# Reshaping a minibinder for a bacterial hemagglutinin

The target is a bacterial hemagglutinin, or possibly one domain of it: MQEFFETDFGEQLKSSVRKIKKRYDGQTIYEVVDKSIPGLKKGDQIYLDGMHKDHLEVFSRNGKISQVINLDGSINLRKTEEGIRQGRRIK

The starting design is a 65-residue minibinder: NLYTEEEYRESFKRMYKRFKAAKAAAIAAGMSPEEIEEALLKLIHDFQDREDALIEAKRKKKANQ

In silico complex, binder last:
């Protein structure tokens, strides 16, 4: 997560999230705290995928997956569709 | 957790069904890849808004007990 926060999108996201005491799949969860980033809502929960570390999984306040985004901030529609199909969520 | 396991499953089933239907409709309408992406992103945001409304409604119902 640290190296990602040094990228252009990562710096933008860093200013709009805070680290919370929750972990998922071995990864720290970050909570979106404002509406500065298009497509993200206050209360969304984000983690960097633990397997390949090449995308971010975004979950709603209710812990339900809402989207998967690439490290440049663009939506990954294929992985988003798969996450929805699988019913991914955090508890 | 405001949702039961069954409510999560039904929510995901509906979300997946609508996602697939919107994708198919956009393709049938001859949308470019960029237009399809934008339509599906809007659908995702609409799902988020609807879920926020449902969560808020459940919170209100609990608070009235």
């Amino acid at each position: 997560m640290q190296e990602f926060f040094e990228t252009d999108f990562g710096e933008q996201l860093k200013s709009s999230v805070r680290k919370i005491k929750k972990r998922y799949d071995g990864q720290t969860i970050y909570e979106v705290v404002d509406k500065s980033i298009p497509g993200l809502k206050k209360g969304d929960q984000i983690y960097l995928d633990g397997m390949h570390k090449d995308h971010l999984e975004v979950f709603s306040r209710n812990g339900k997956i809402s989207q998967v985004i690439n490290l440049d901030g663009s939506i990954n529609l294929r992985k988003t569709e798969e996450g929805i199909r699988q019913g991914r969520r955090i508890k | 957790n405001l949702y039961t396991e069954e409510e999560y499953r039904e929510s995901f089933k509906r979300m997946y069904k609508r996602f697939k239907a919107a994708k198919a409709a956009a393709i049938a309408a001859g949308m470019s890849p960029e237009e399809i992406e934008e339509a599906l992103l809007k659908l995702i945001h609409d799902f988020q808004d609807r879920e926020d409304a449902l969560i808020e409604a459940k919170r209100k119902k609990k608070a009235n007990q």

The site combines a target helix carrying L77, T80, E81, I84 and R85, a strand carrying S66 and Q67, and loops that supply N62, I65, I75 and the positively charged K41, K64 and R89. The binder meets it with two helices.

Nothing here is measured in a lab: the structures are computed, and so is every outcome. Each step makes its replacements in the running best, initially the starting design, and is compared with it.

1. Q: What do K20R and L40V do? K20, on the binder's first helix, grazes target E81, and L40, on its second, rests against target L77.

A: The ranking hardly moves, so neither is kept. R20 still only grazes E81, and V40 still reaches L77. Both replacements preserve the side chain's character, which probably explains the tie.

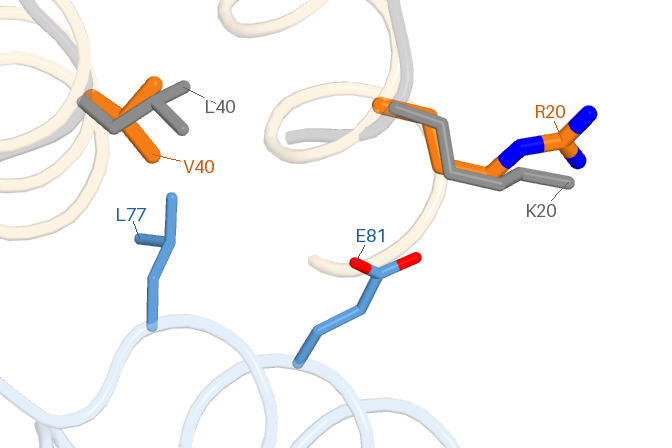
L40V and K20R beside target L77 and E81, with old side chains in gray, new ones in orange and target residues in blue. Dashes in these pictures mark polar contacts in a single prediction; only those that persist from model to model count as bonds in the text.

2. Q: How about M15V and E37W? M15 in the first helix lies against target I84, and E37 in the second against target I75 and L77.

A: This variant ranks lower and is dropped. Both new residues keep those partners, but binder L40 loses L77. The bulky tryptophan may crowd that patch, or the shorter valine may cover I84 less well.

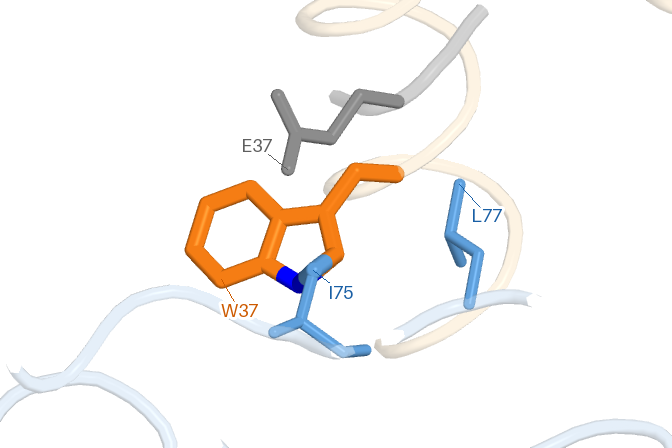
E37W beside target I75 and L77.

3. Q: What follows from F19R and H45S? F19 leans on E81 and I84 of the target helix. H45, in the binder's second helix, touches target G39 and hydrogen bonds to its backbone.

A: The design ranks far lower, and no reliable binding arrangement is predicted. Putting a charge beside nonpolar I84 could be costly, as could shortening H45, but the two effects cannot be separated.

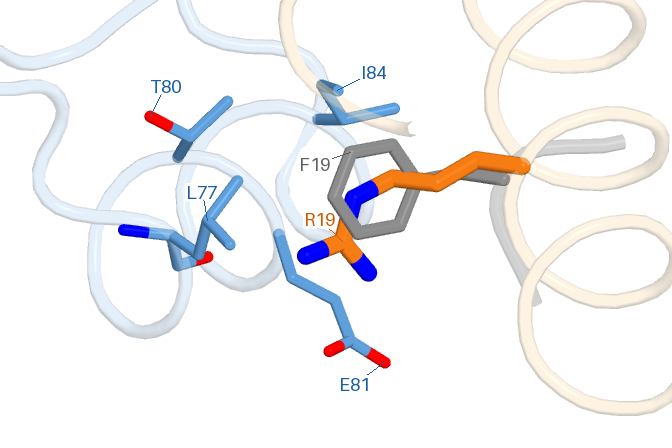
F19R laid onto the earlier design's pose, near target L77, T80, E81 and I84.

4. Q: What happens with M15I, E37Y and E51A? M15 contacts target I84, E37 contacts target I75 and L77, and E51 in the second helix hydrogen bonds to target N62.

A: Together they rank far lower, leaving the binder's placement uncertain. Alanine cannot make the side-chain bond to N62. As in step 2, a branched residue at 15 also accompanies a ring at 37, so any of these changes may contribute.

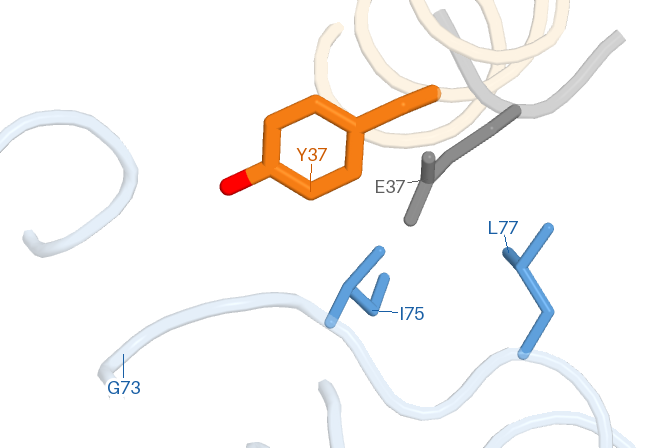
E37Y with target G73, I75 and L77.

5. Q: And Y8F with Q48M? Y8 in the first helix sits among target N62, K64 and R89, hydrogen bonding to N62's side chain and backbone. Q48 in the second lies against target K41 and S66.

A: The result is about level, and the starting design stays. F8, lacking the hydroxyl, retains only R89, while M48 keeps the old partners. Binder I44 and I55 pick up target T80 and R61 respectively, and binder F19 loses target I84. Gains and losses may cancel.

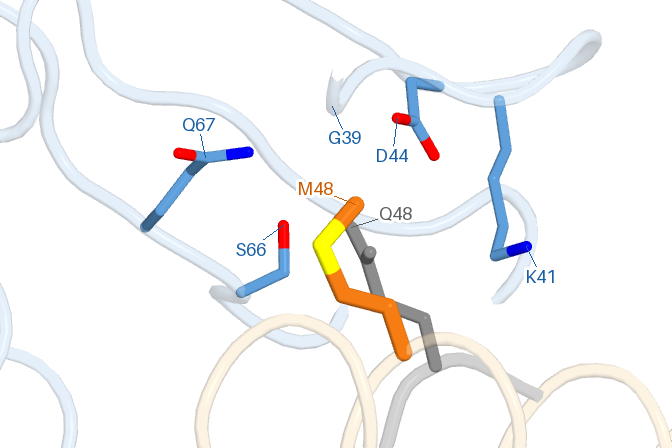
Q48M among target G39, K41, D44, S66 and Q67.

6. Q: What comes of I44S and E51H? Both are in the second helix, where I44 rests on target S66 and E51 hydrogen bonds to target N62.

A: The pair ranks far lower, with no dependable pose to inspect. Serine removes nonpolar bulk from the middle of the interface, and histidine removes a negative charge near positive target loops. Either loss could matter.

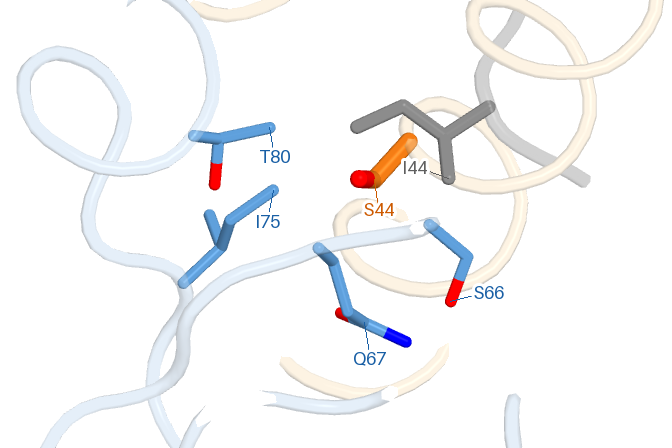
I44S near target S66, Q67, I75 and T80.

7. Q: How do I44L, Q48L and E51W fare? On the target, I44 touches S66, Q48 touches K41 and S66, and E51 bonds to N62.

A: They rank far lower, and the prediction cannot place the binder with confidence. These greasy side chains may suit the polar surface poorly. All three variants that replace E51 have fallen sharply, which hints that it matters, though it never changes alone.

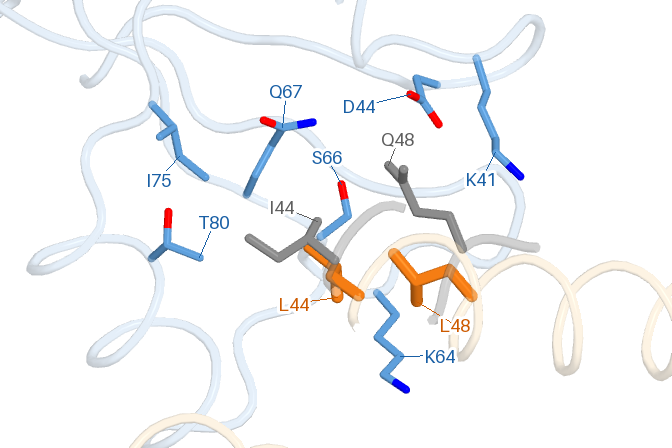
Q48L and I44L laid onto the earlier design's pose, near target K41, K64, S66 and Q67.

8. Q: What about Y8E and F19Y? Y8 bonds to target N62 and lies along target K64 and R89, while F19 covers target E81 and I84.

A: The variant ranks lower, so the starting design remains the running best. Its pose is too uncertain to read. Glutamate may be a poor substitute for a ring despite the positive neighbors, or the added hydroxyl at 19 may fit badly.

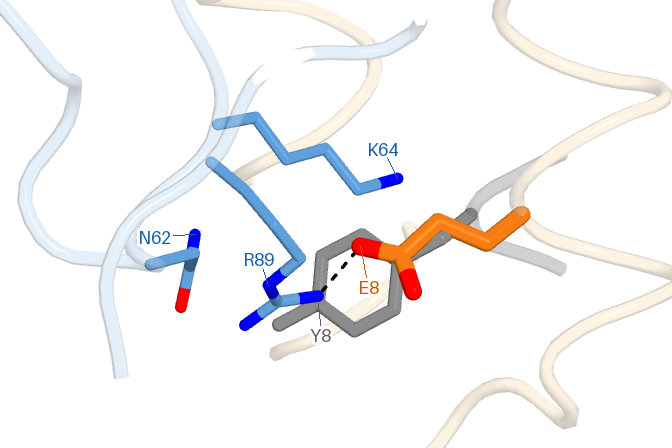
Y8E with target N62, K64 and R89.

9. Q: What is the effect of E37Q and Q48N? E37 lies against target I75 and L77, and Q48 against target K41 and S66.

A: This design ranks higher and becomes the running best. Q37 touches just I75, and N48 trades the old contacts for a hydrogen bond to target K64. The shorter amide may be better placed for that bond, and a neutral residue at 37 may suit its nonpolar surroundings.

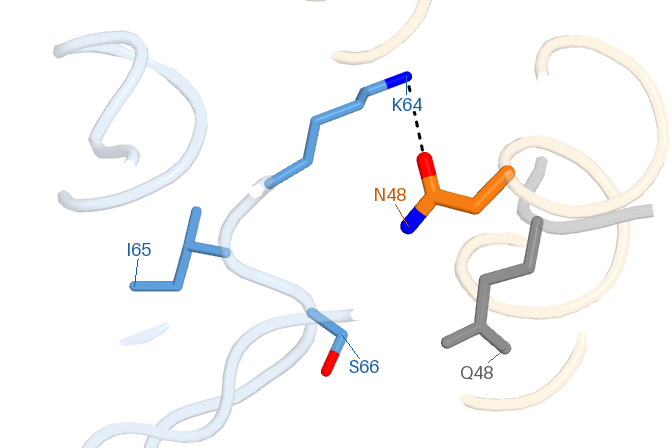
Q48N near target K64, I65 and S66, with the old binder laid onto the new pose.

10. Q: Where do E5D and I44V lead? E5, early in the first helix, forms a salt bridge with target R89. I44 now touches target S66 and I84.

A: To about the same rank, so neither is carried forward. Both shorter residues keep their partners, apparently because their chemistry is unchanged. Other contacts shuffle: binder H45, for example, leaves target K41 and hydrogen bonds to target Q67.

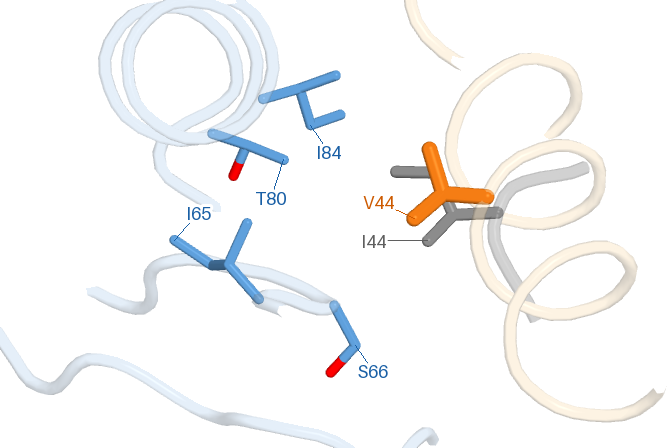
I44V among target I65, S66, T80 and I84.

11. Q: What do R9E and E56R do? Neither R9 in the first helix nor E56 in the second has a consistent target contact.

A: The pair ranks higher, and both are kept. E9 only brushes target R89, and R56 target N62. Elsewhere, binder E5 gains a salt bridge to target K91, and binder F12 reaches R89. Reversing the charge at 9 may ease the approach to this positive loop, although its share is not isolated.

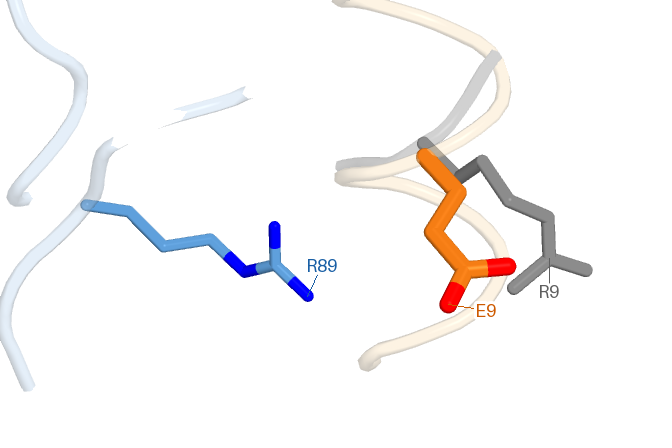
R9E beside target R89.

12. Q: How does F12L with I44V turn out? F12, in the first helix, nestles among target K64, I65, I84, G87, R88 and R89. I44 touches target S66 and I84.

A: It ranks far lower. L12 holds only G87 and V44 only S66, though binder F19 gains target T80. Since I44V was tolerated in step 10, the likelier cause is that leucine cannot fill the space the ring occupied.

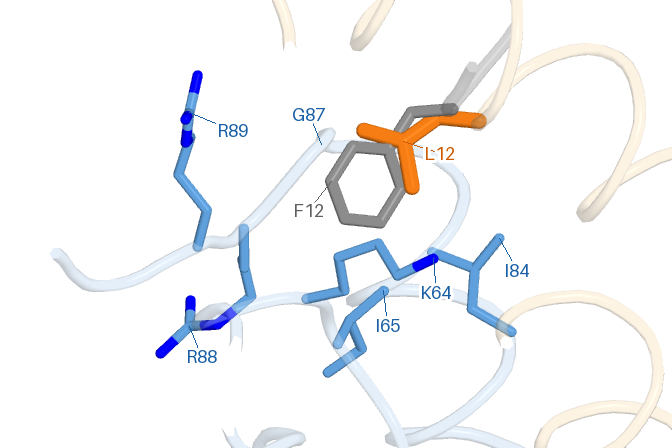
F12L among target K64, I65, I84, G87, R88 and R89.

13. Q: What happens with K20R and K23N? Both first-helix lysines face target E81, with K20 skimming it and K23 forming a salt bridge.

A: The variant ranks higher and takes over as the running best. R20 still skims E81, and N23 has no lasting contact. Binder Y16 gains contact with E81, and binder N1 with target K91. The contacts do not clearly explain an improvement that comes with losing a salt bridge.

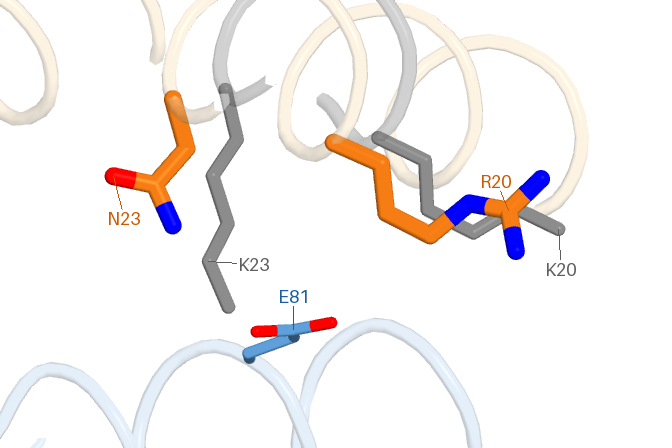
K20R and K23N beside target E81.

14. Q: What about I36R, F47V and K62E, all in the second helix? I36 lightly touches target L77, F47 grazes target K64, and K62 has no regular partner on the target.

A: The design ranks higher, and all three carry forward. R36 lies against L77, while V47 and E62 make no stable contact. Binder E51 and D52 gain salt bridges to K64, and binder Y3 meets target N62. Removing the ring at 47 may give K64 access to those acids, but the credit could lie with any of the replacements.

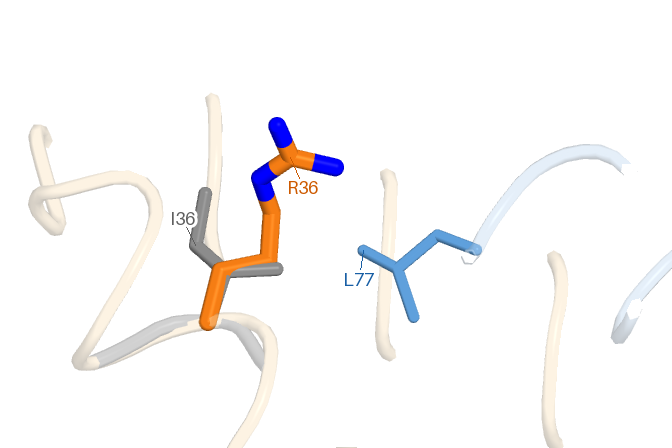
I36R beside target L77.

15. Q: How do E5D and I44V behave in this newer background? E5 pairs with target R89, and I44 contacts target S66 and I84.

A: The rank is essentially unchanged, and the running best stands. D5 keeps the salt bridge. V44 and binder Y16 both lose I84, while binder Q37 gains a hydrogen bond to the backbone of target I75, which may compensate.

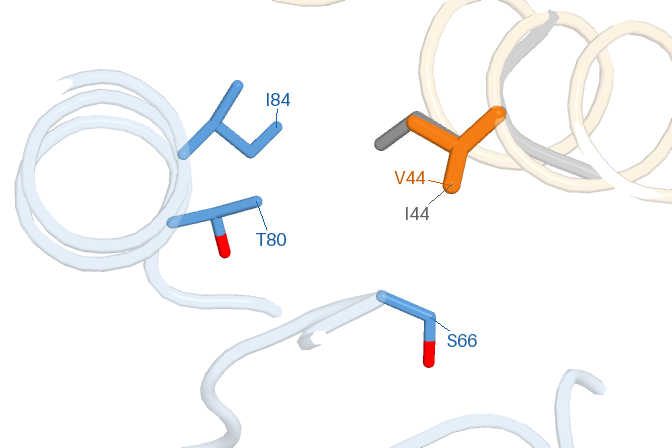
I44V near target S66, T80 and I84.

16. Q: What comes of F12Y, M15Q and R56E? F12 fills its pocket between target K64, I65, I84 and G87 to R89. M15 touches target I84, and R56 has no steady partner there or elsewhere on the target.

A: They rank far lower, despite new polar contacts. Y12 hydrogen bonds to the target backbone at I65 and R88, Q15 bonds to K64, and E56 forms a salt bridge with target R61. However, Y12 no longer packs against R88 and R89, binder L2 and Y3 lose target N62, and Y3 loses its bond to K64. Burying polar groups may cost more than the new bonds repay.

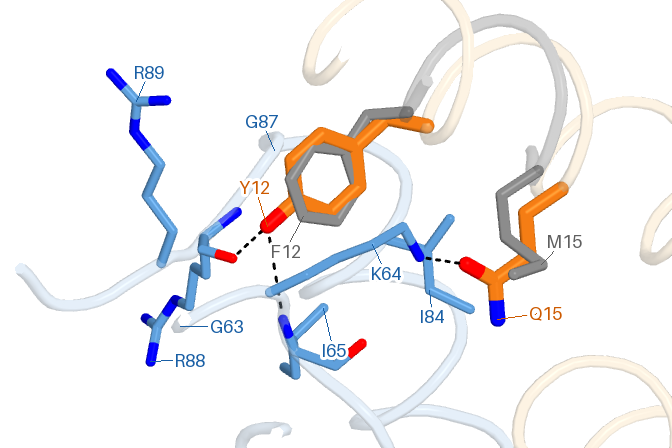
F12Y and M15Q among target K64, I65, I84, G87, R88 and R89.

17. Q: What do F12L and I44V do in the current running best? F12 occupies the same pocket, and I44 still meets target S66 and I84.

A: Once more the pair ranks far lower. L12 reaches only target I65 and G87, and V44 only S66. Binder Y8 shifts its backbone hydrogen bonding from target N62 to I65 and R88. Step 15 tolerated I44V in this same design, so the lost ring is again the probable cause.

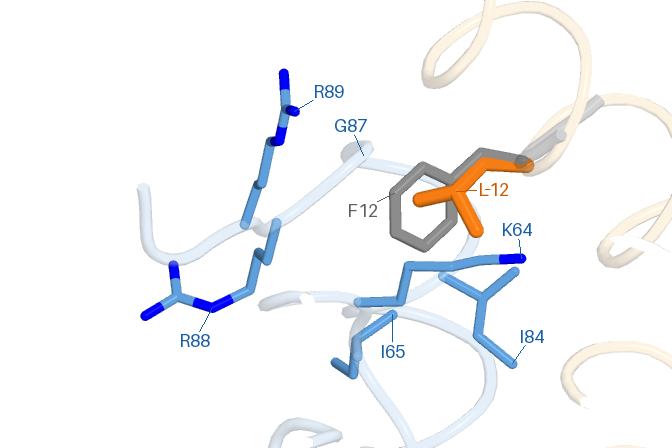
F12L with target K64, I65, I84, G87, R88 and R89.

18. Q: And Y8A with F12L? Y8 bonds to the backbone of target N62 and rests on target K64 and R89, which also line F12's pocket.

A: This variant ranks far lower and is set aside, with no trustworthy pose predicted. Removing neighboring rings probably strips away much of the first helix's hold on the target loops.

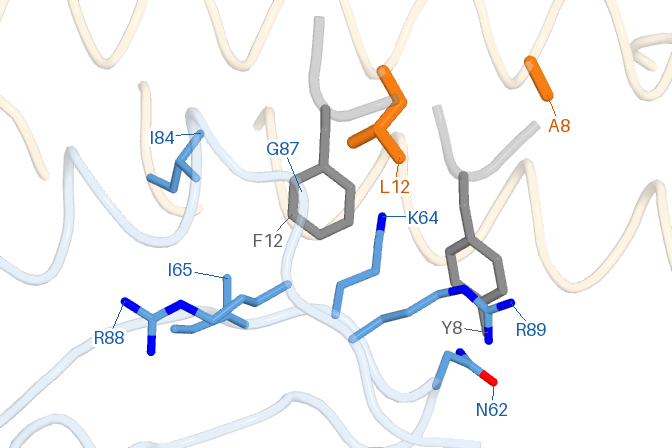
F12L and Y8A laid onto the earlier design's pose, near target N62, K64, I65, I84 and R89.

The best design overall comes from step 14. It carries R9E, K20R, K23N, I36R, E37Q, F47V, Q48N, E56R and K62E, ranks far higher than the start, and has a confidently predicted interface.

Its sequence is: NLYTEEEYEESFKRMYKRFRAANAAAIAAGMSPEERQEALLKLIHDVNDREDALIRAKRKKEANQ

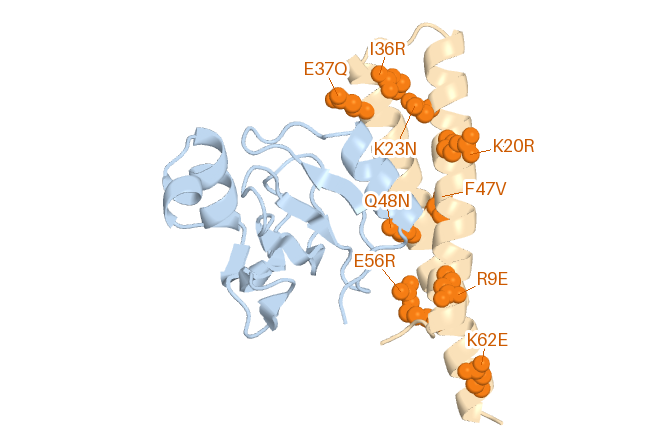
The final complex, with the target in pale blue, the binder in pale orange and side chains that differ from the start as orange spheres.

So what does this target want from a binder? The predictions favor a nonpolar face on the first helix, centered on phenylalanine at 12 in the pocket formed by target K64, I65, I84 and G87 to R89. A ring at binder position 8 lies alongside, while binder M15, Y16 and F19 cover the target helix around I84. On the second helix, positions 40 and 44 suit nonpolar side chains, with valine tolerated at each, and R36 and Q37 join L40 against target L77.

Around that core, the favored design answers the target's positive loops with acids and an amide. Binder E5 pairs with target R89, where aspartate also serves, and binder D49 with target K41. Binder N48, E51 and D52 converge on target K64.

The predictions argue against leucine at 12. Less certainly, because the replacements came in groups, they also disfavor adding polar groups at 12, 15, 19 or 44, removing the ring at 8, placing a large ring at 37 and giving up the acid at 51. Extra hydrogen bonds and salt bridges do not guarantee a higher rank, and every predicted gain here leaves the aromatic core of the first helix intact while adjusting the residues around it.